# Side-chain recognition between a minibinder and a putative pre-16S rRNA nuclease

The target was the putative pre-16S rRNA nuclease of Novosphingobium aromaticivorans, or possibly one domain of it: MITQSALEMRDALAEGGSLIGLDTGTKTIGVALCDREWRFATAGTTIRRTKFAADKAQIRAIVAERGVKGIVIGLPLNMDGSESPRSQGARAMARNLEDLGLPILLWDERWTTQAAERAMIEQDFSRAKRAERIDSHAAALILQGAIDALAGSAF

The starting design was a 69-residue minibinder: MSEEAEFLAETLLINFLYYWKRFKNDKEFQEMFEEFMELVKSGKFTDKNYKKFLKKLEKFLKKLRRRRR

The target site combined a strand (A41 to A43), preceded by R39 and F40, with helices bearing nonpolar I121 and L141 and polar K129, R133, Q144 and D148. Loops added the aromatic rings of F125 and F155.

All structures and effects here came from computational prediction, not from an assay. The starting design could not be placed reliably on the target.

## 1. I14→L and Y19→K

The predicted effect of I14→L and Y19→K, both in binder helix 1, was negative. One reshaped an aliphatic side chain and the other replaced a ring with a charge. Neither design docked convincingly, so contacts could not explain the result, and the starting design was retained.

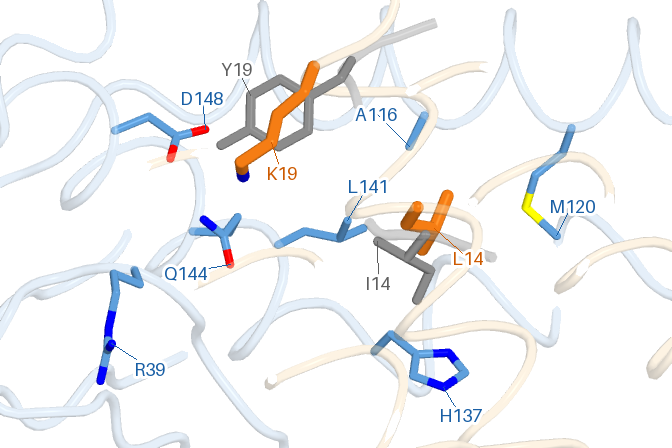
Binder edits I14→L and Y19→K, with old side chains gray, new ones orange, and target residues including H137, L141, Q144 and D148 blue. In every panel, a dashed line is a polar contact in that particular model; the text counts only contacts that most of the models share.

## 2. T11→N, R22→K and E58→D

Together, T11→N, R22→K and E58→D were computed to be strongly favorable, and all were carried forward. A defined complex emerged. In binder helix 1, N11 lay against target T42 and A43 and hydrogen-bonded to the A43 backbone, while K22 rested on target F155. In helix 3, D58 formed a salt bridge with target R39 and touched F40. An amide suits an exposed strand backbone, as a carboxylate suits arginine, but no single edit could be credited.

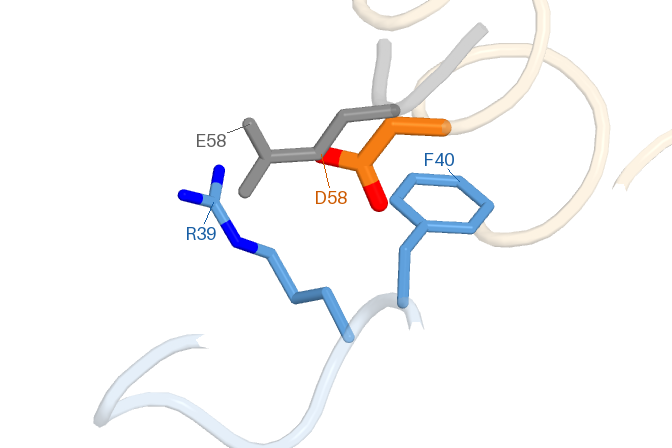
Binder edit E58→D with target R39 and F40.

## 3. L17→I

With L17→I in helix 1, predicted binding was improved, and the edit was kept. The leucine had only grazed target E117 and I121, and the isoleucine made no persistent contact, leaving the gain unexplained.

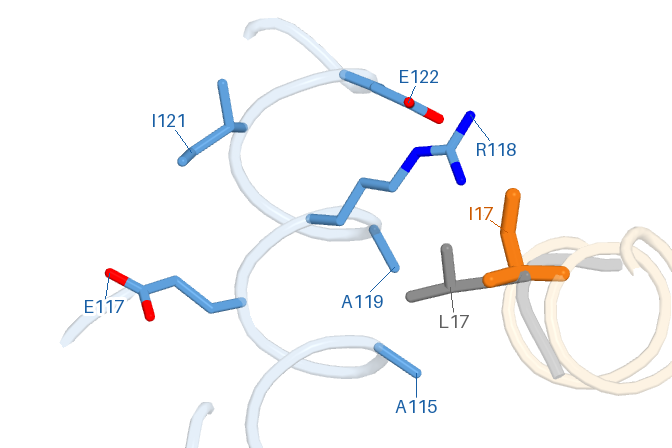
Binder edit L17→I with target E117, R118, I121 and E122.

## 4. F7→Y and Y18→H

The helix 1 edits F7→Y and Y18→H were predicted to be strongly deleterious and were discarded. Binder position 7, formerly in marginal contact, gained a hydrogen bond to the target A43 backbone. Position 18 kept target Q144 but exchanged packing on L141 and G145 for a hydrogen bond to D148.

Meanwhile, binder N11, N15 and D58 lost interactions with target A43, A41 and R39, respectively. Disruption along the strand may have outweighed the new contacts.

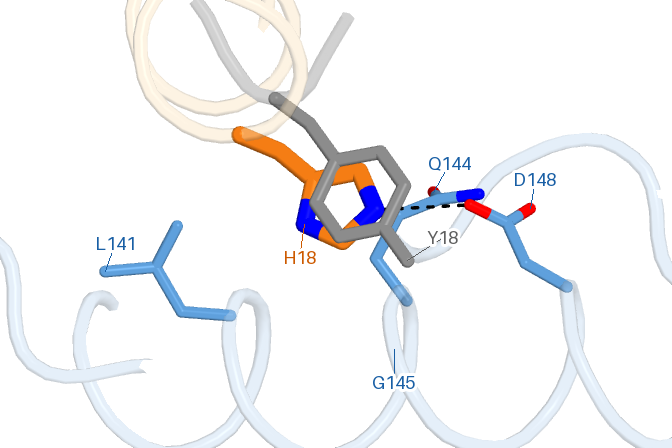
Binder edit Y18→H with target L141, Q144, G145 and D148.

## 5. N15→L and Y18→H

Combining N15→L with Y18→H left predicted binding essentially unchanged, and the pair was not adopted. Binder position 15 traded a hydrogen bond to the target A41 backbone for packing against F40 and Q144, while binder H18 again bonded to target D148. Gains and losses may have cancelled. Histidine was tolerated here, which cast suspicion on F7→Y in the previous candidate without isolating it.

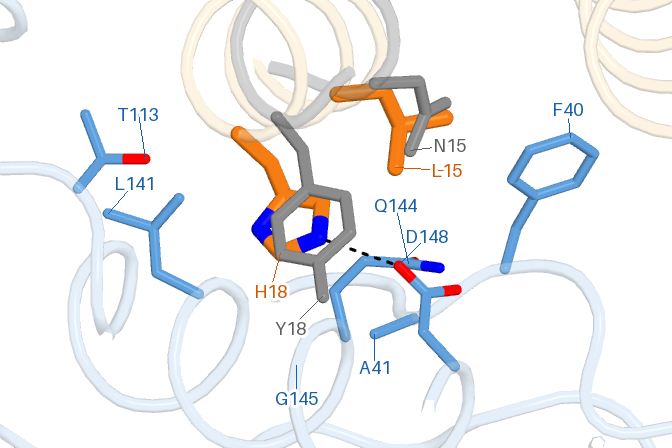
Binder edits Y18→H and N15→L with target F40, A41, Q144 and D148.

## 6. E6→I and K22→R

E6→I and K22→R, both in helix 1, were computed to be unfavorable and were dropped. Binder position 6 gave up a salt bridge with target K129 to lean on F125. Binder R22 still touched target F155 but lacked the lysine's hydrogen bond to its backbone. Binder E10 also came close to the like-charged target D124. The added nonpolar contact apparently did not repay these polar costs.

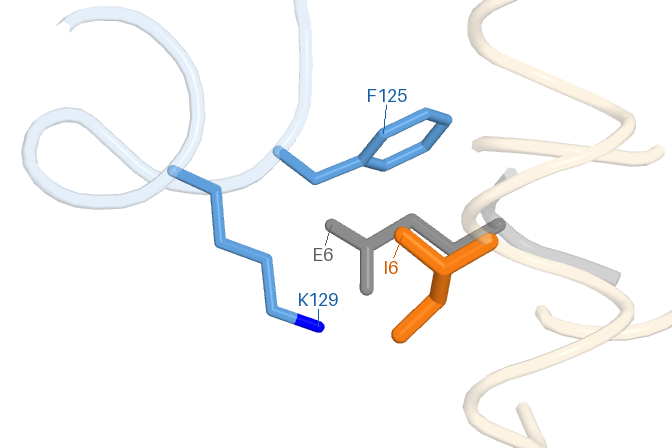
Binder edit E6→I with target F125 and K129.

## 7. N15→L, Y18→H and L64→Q

The predicted effect of N15→L, Y18→H and L64→Q was positive, making this the best design so far. As in candidate 5, binder L15 met target F40 and Q144, binder H18 bonded to target D148, and binder I14 and Y19 gained packing on target A140 and D148, respectively.

Only L64→Q, in helix 3, separated this candidate from that neutral one, so it appeared to tip the balance in this background. Leucine and glutamine both lay against target F155, however, and that contact did not reveal why.

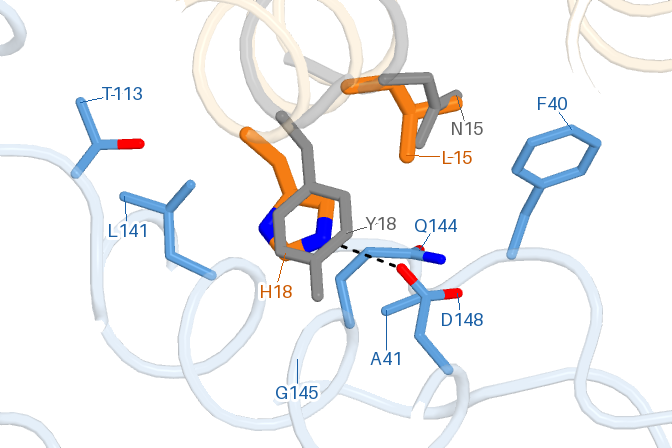
Binder edits Y18→H and N15→L with target F40, L141, Q144 and D148.

## 8. F7→I, I17→D and D58→L

Predicted binding was greatly reduced by F7→I, I17→D and D58→L, and none was kept. The binder no longer had a reliable placement. Beforehand, binder F7 had only brushed the target strand, I17 had come to rest against target T113, R118 and I121, and binder D58 had touched target F40. Putting a carboxylate beside nonpolar I121 was a plausible cost, although the edits could not be separated.

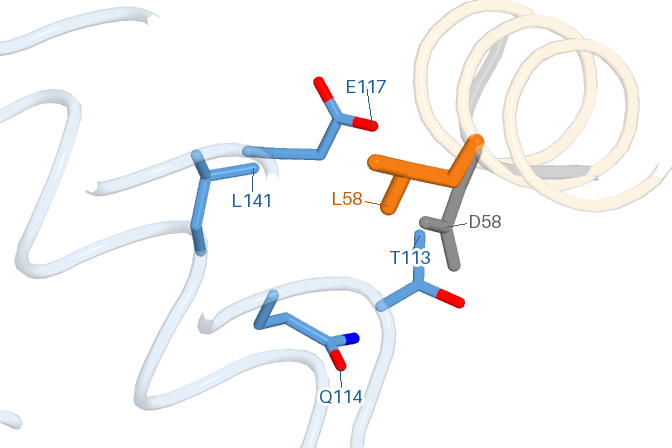
Binder edit D58→L, with the old binder laid onto the new pose, and target T113, Q114, E117 and L141.

## 9. N11→Q, L54→F and D58→Q

N11→Q, L54→F and D58→Q had a predicted effect that was probably negative, and they were set aside. Binder Q11 preserved the hydrogen bond to the target A43 backbone but lost packing on that residue. Binder positions 54 and 58, in helix 3, stayed against target F40. The longer amide may have fitted the strand less closely, though binder Y19 also lost interactions with target Q144 and D148.

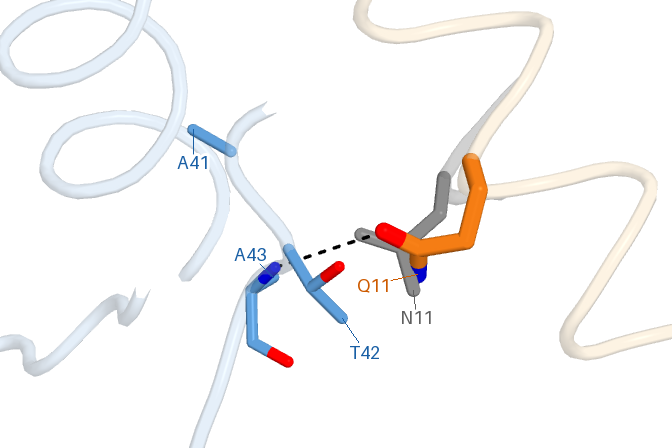
Binder edit N11→Q with target A41, T42 and A43.

## 10. I17→V, K21→M and F29→Y

The combination of I17→V, K21→M and F29→Y was predicted to be neutral and was not retained. Binder V17 kept target I121 but exchanged T113 and R118 for E117 and M120. Binder M21, unlike the lysine, reached target T113, perhaps compensating. Position 29 in helix 2 stayed off the interface.

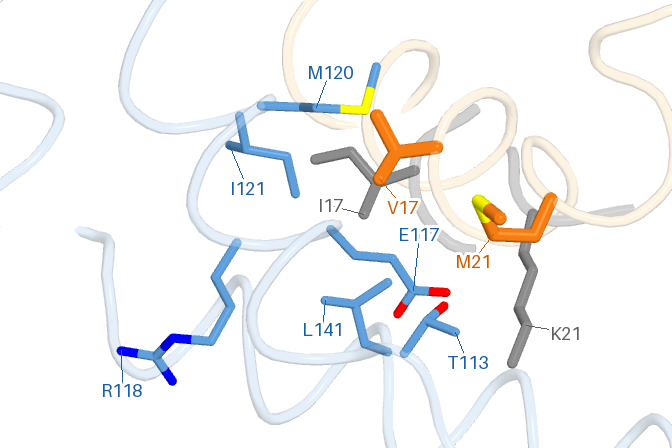
Binder edits I17→V and K21→M with target T113, E117, M120 and I121.

## 11. D47→E

After D47→E in helix 3, predicted binding was about unchanged, and the aspartate stayed. Neither side chain held a lasting contact with the target. Some contacts shifted elsewhere, but the result was consistent with a charge-preserving edit outside the interface.

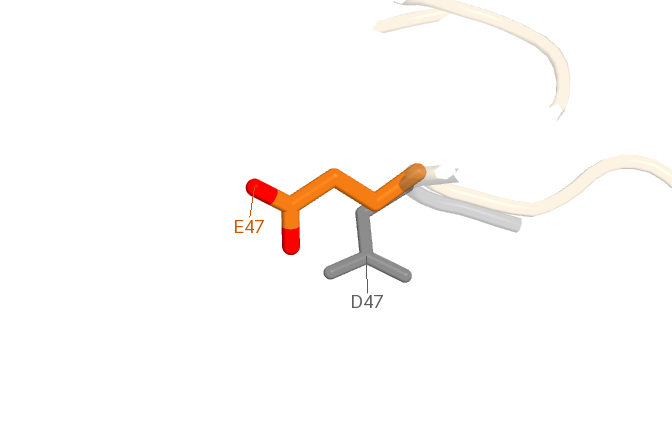
Binder edit D47→E, with no target residue near enough to be drawn.

## 12. E10→I and F33→M

E10→I and F33→M were computed to be strongly unfavorable and were rejected. In helix 1, binder E10 had touched target F125 and formed a salt bridge with R130. Isoleucine kept F125 and reached target A128, E132 and H137, but could not pair with a charge. In helix 2, M33 lost the phenylalanine's faint contact with target I121. This arginine-bearing region probably preferred an acidic partner, though the methionine may have contributed to the decline.

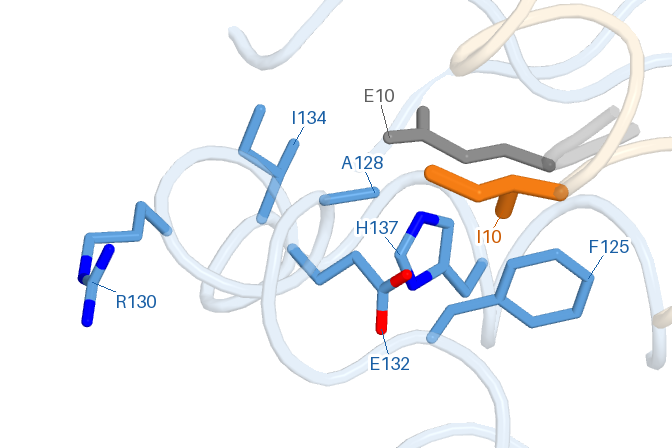
Binder edit E10→I with target F125, A128, R130, E132 and H137.

## 13. R65→S

R65→S in helix 3 was predicted to be deleterious, so the arginine remained. It had formed a salt bridge with target D148, hydrogen-bonded to the backbone and side chain of S153, and lain along S153 and F155. Serine kept only the F155 contact. This isolated edit suggested that reach and positive charge mattered here.

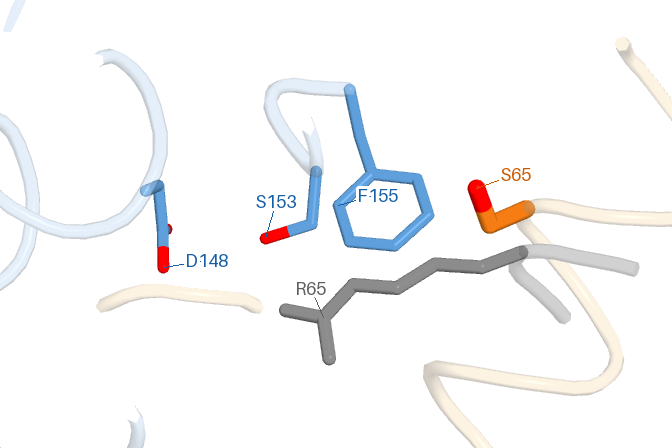
Binder edit R65→S with target D148, S153 and F155.

## 14. V40→M

V40→M in helix 2 reduced predicted binding and was not carried forward. Both side chains met target F125. Elsewhere, binder E3 gained salt bridges, while binder E10 and R68 lost packing on target R130 and F155, respectively. The contacts gave no clear cause, although compact valine may have fitted better than flexible methionine.

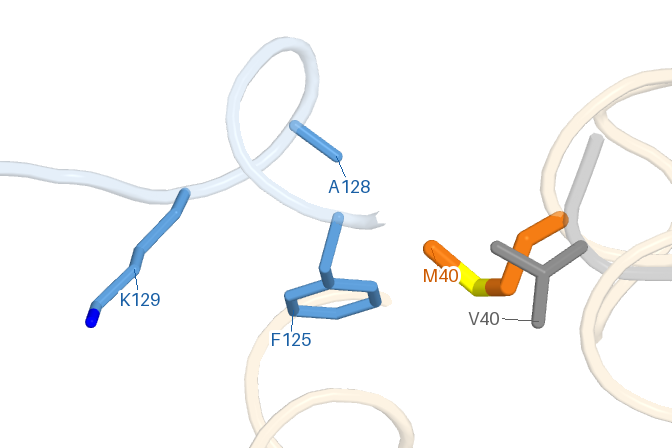
Binder edit V40→M with target F125, A128 and K129.

## 15. L15→T

The predicted effect of L15→T in helix 1 was strongly negative, and leucine was retained. It had spanned target F40 and Q144, whereas threonine reached only F40. Binder I14 and I17 also lost packing on target A140 and I121, respectively. Polarity alone was an unlikely cause, since asparagine had served here earlier with a backbone hydrogen bond. Short, branched threonine apparently supplied neither that bond nor leucine's reach.

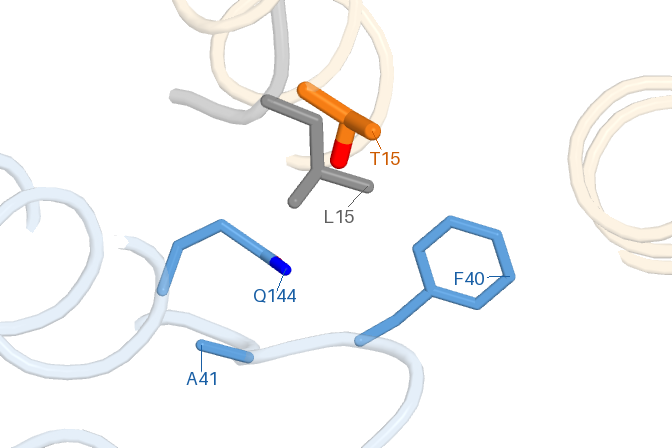
Binder edit L15→T with target F40, A41 and Q144.

## 16. L13→S and Q30→R

L13→S and Q30→R were predicted to be beneficial, and both were kept. In helix 1, binder S13 retained target F125 but released I121. Position 30 in helix 2 had no stable target contact before or after. Binder E10 moved from target R130 to R133, and binder I17 gained target E122. The smaller serine may have let its helix settle differently, but neither edit was tested alone.

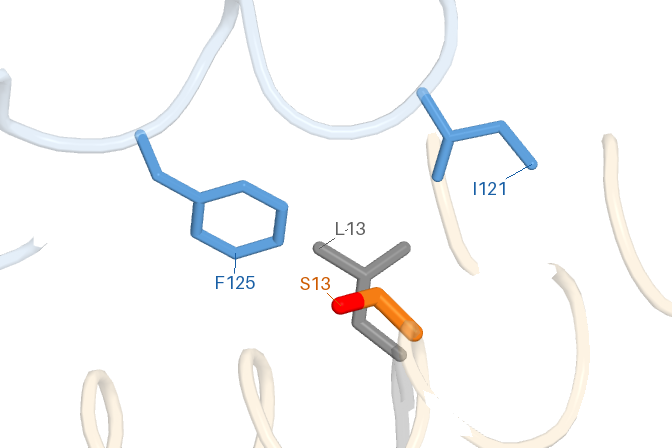
Binder edit L13→S with target I121 and F125.

## The final design and the target's preferences

Candidate 16 was the best overall, with greatly improved predicted binding over the start and a confidently modelled interface. It carried T11→N, L13→S, N15→L, L17→I, Y18→H, R22→K, Q30→R, E58→D and L64→Q.

Its sequence was: MSEEAEFLAENLSILFIHYWKKFKNDKEFREMFEEFMELVKSGKFTDKNYKKFLKKLDKFLKKQRRRRR

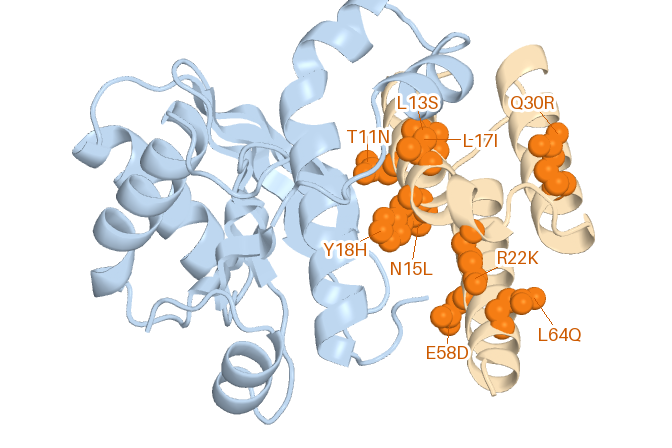
The whole final complex, with the target pale blue, the binder pale orange and side chains that differ from the start as orange spheres.

The predictions favored a binder whose helix 1 mixed nonpolar packing with well-placed polar groups. Aliphatic side chains at binder positions 14, 15 and 17 covered target L141, F40 and I121, with the clearest evidence for leucine at 15 and isoleucine at 17. A short amide at 11 met the target A43 backbone, an acid at 10 paired with target R130 or R133, and polar rings at 18 and 19 bonded to target D148. These polar preferences rested on grouped edits and modelled contacts.

Beyond helix 1, the predictions favored a compact side chain at binder position 40 against target F125, and a long cation at 65 beside target D148 and S153. Binder L54, L57, D58 and L61 surrounded target F40, while binder K22, F23, Q64 and R68 helped enclose target F155.

The models disfavored threonine at binder position 15, serine at 65 and methionine at 40. Less certainly, they argued against removing the acids at 6, 10 and 58, placing tyrosine at 7, or introducing an acid at 17. New contacts alone were a poor guide, since several candidates gained them while predicted binding fell.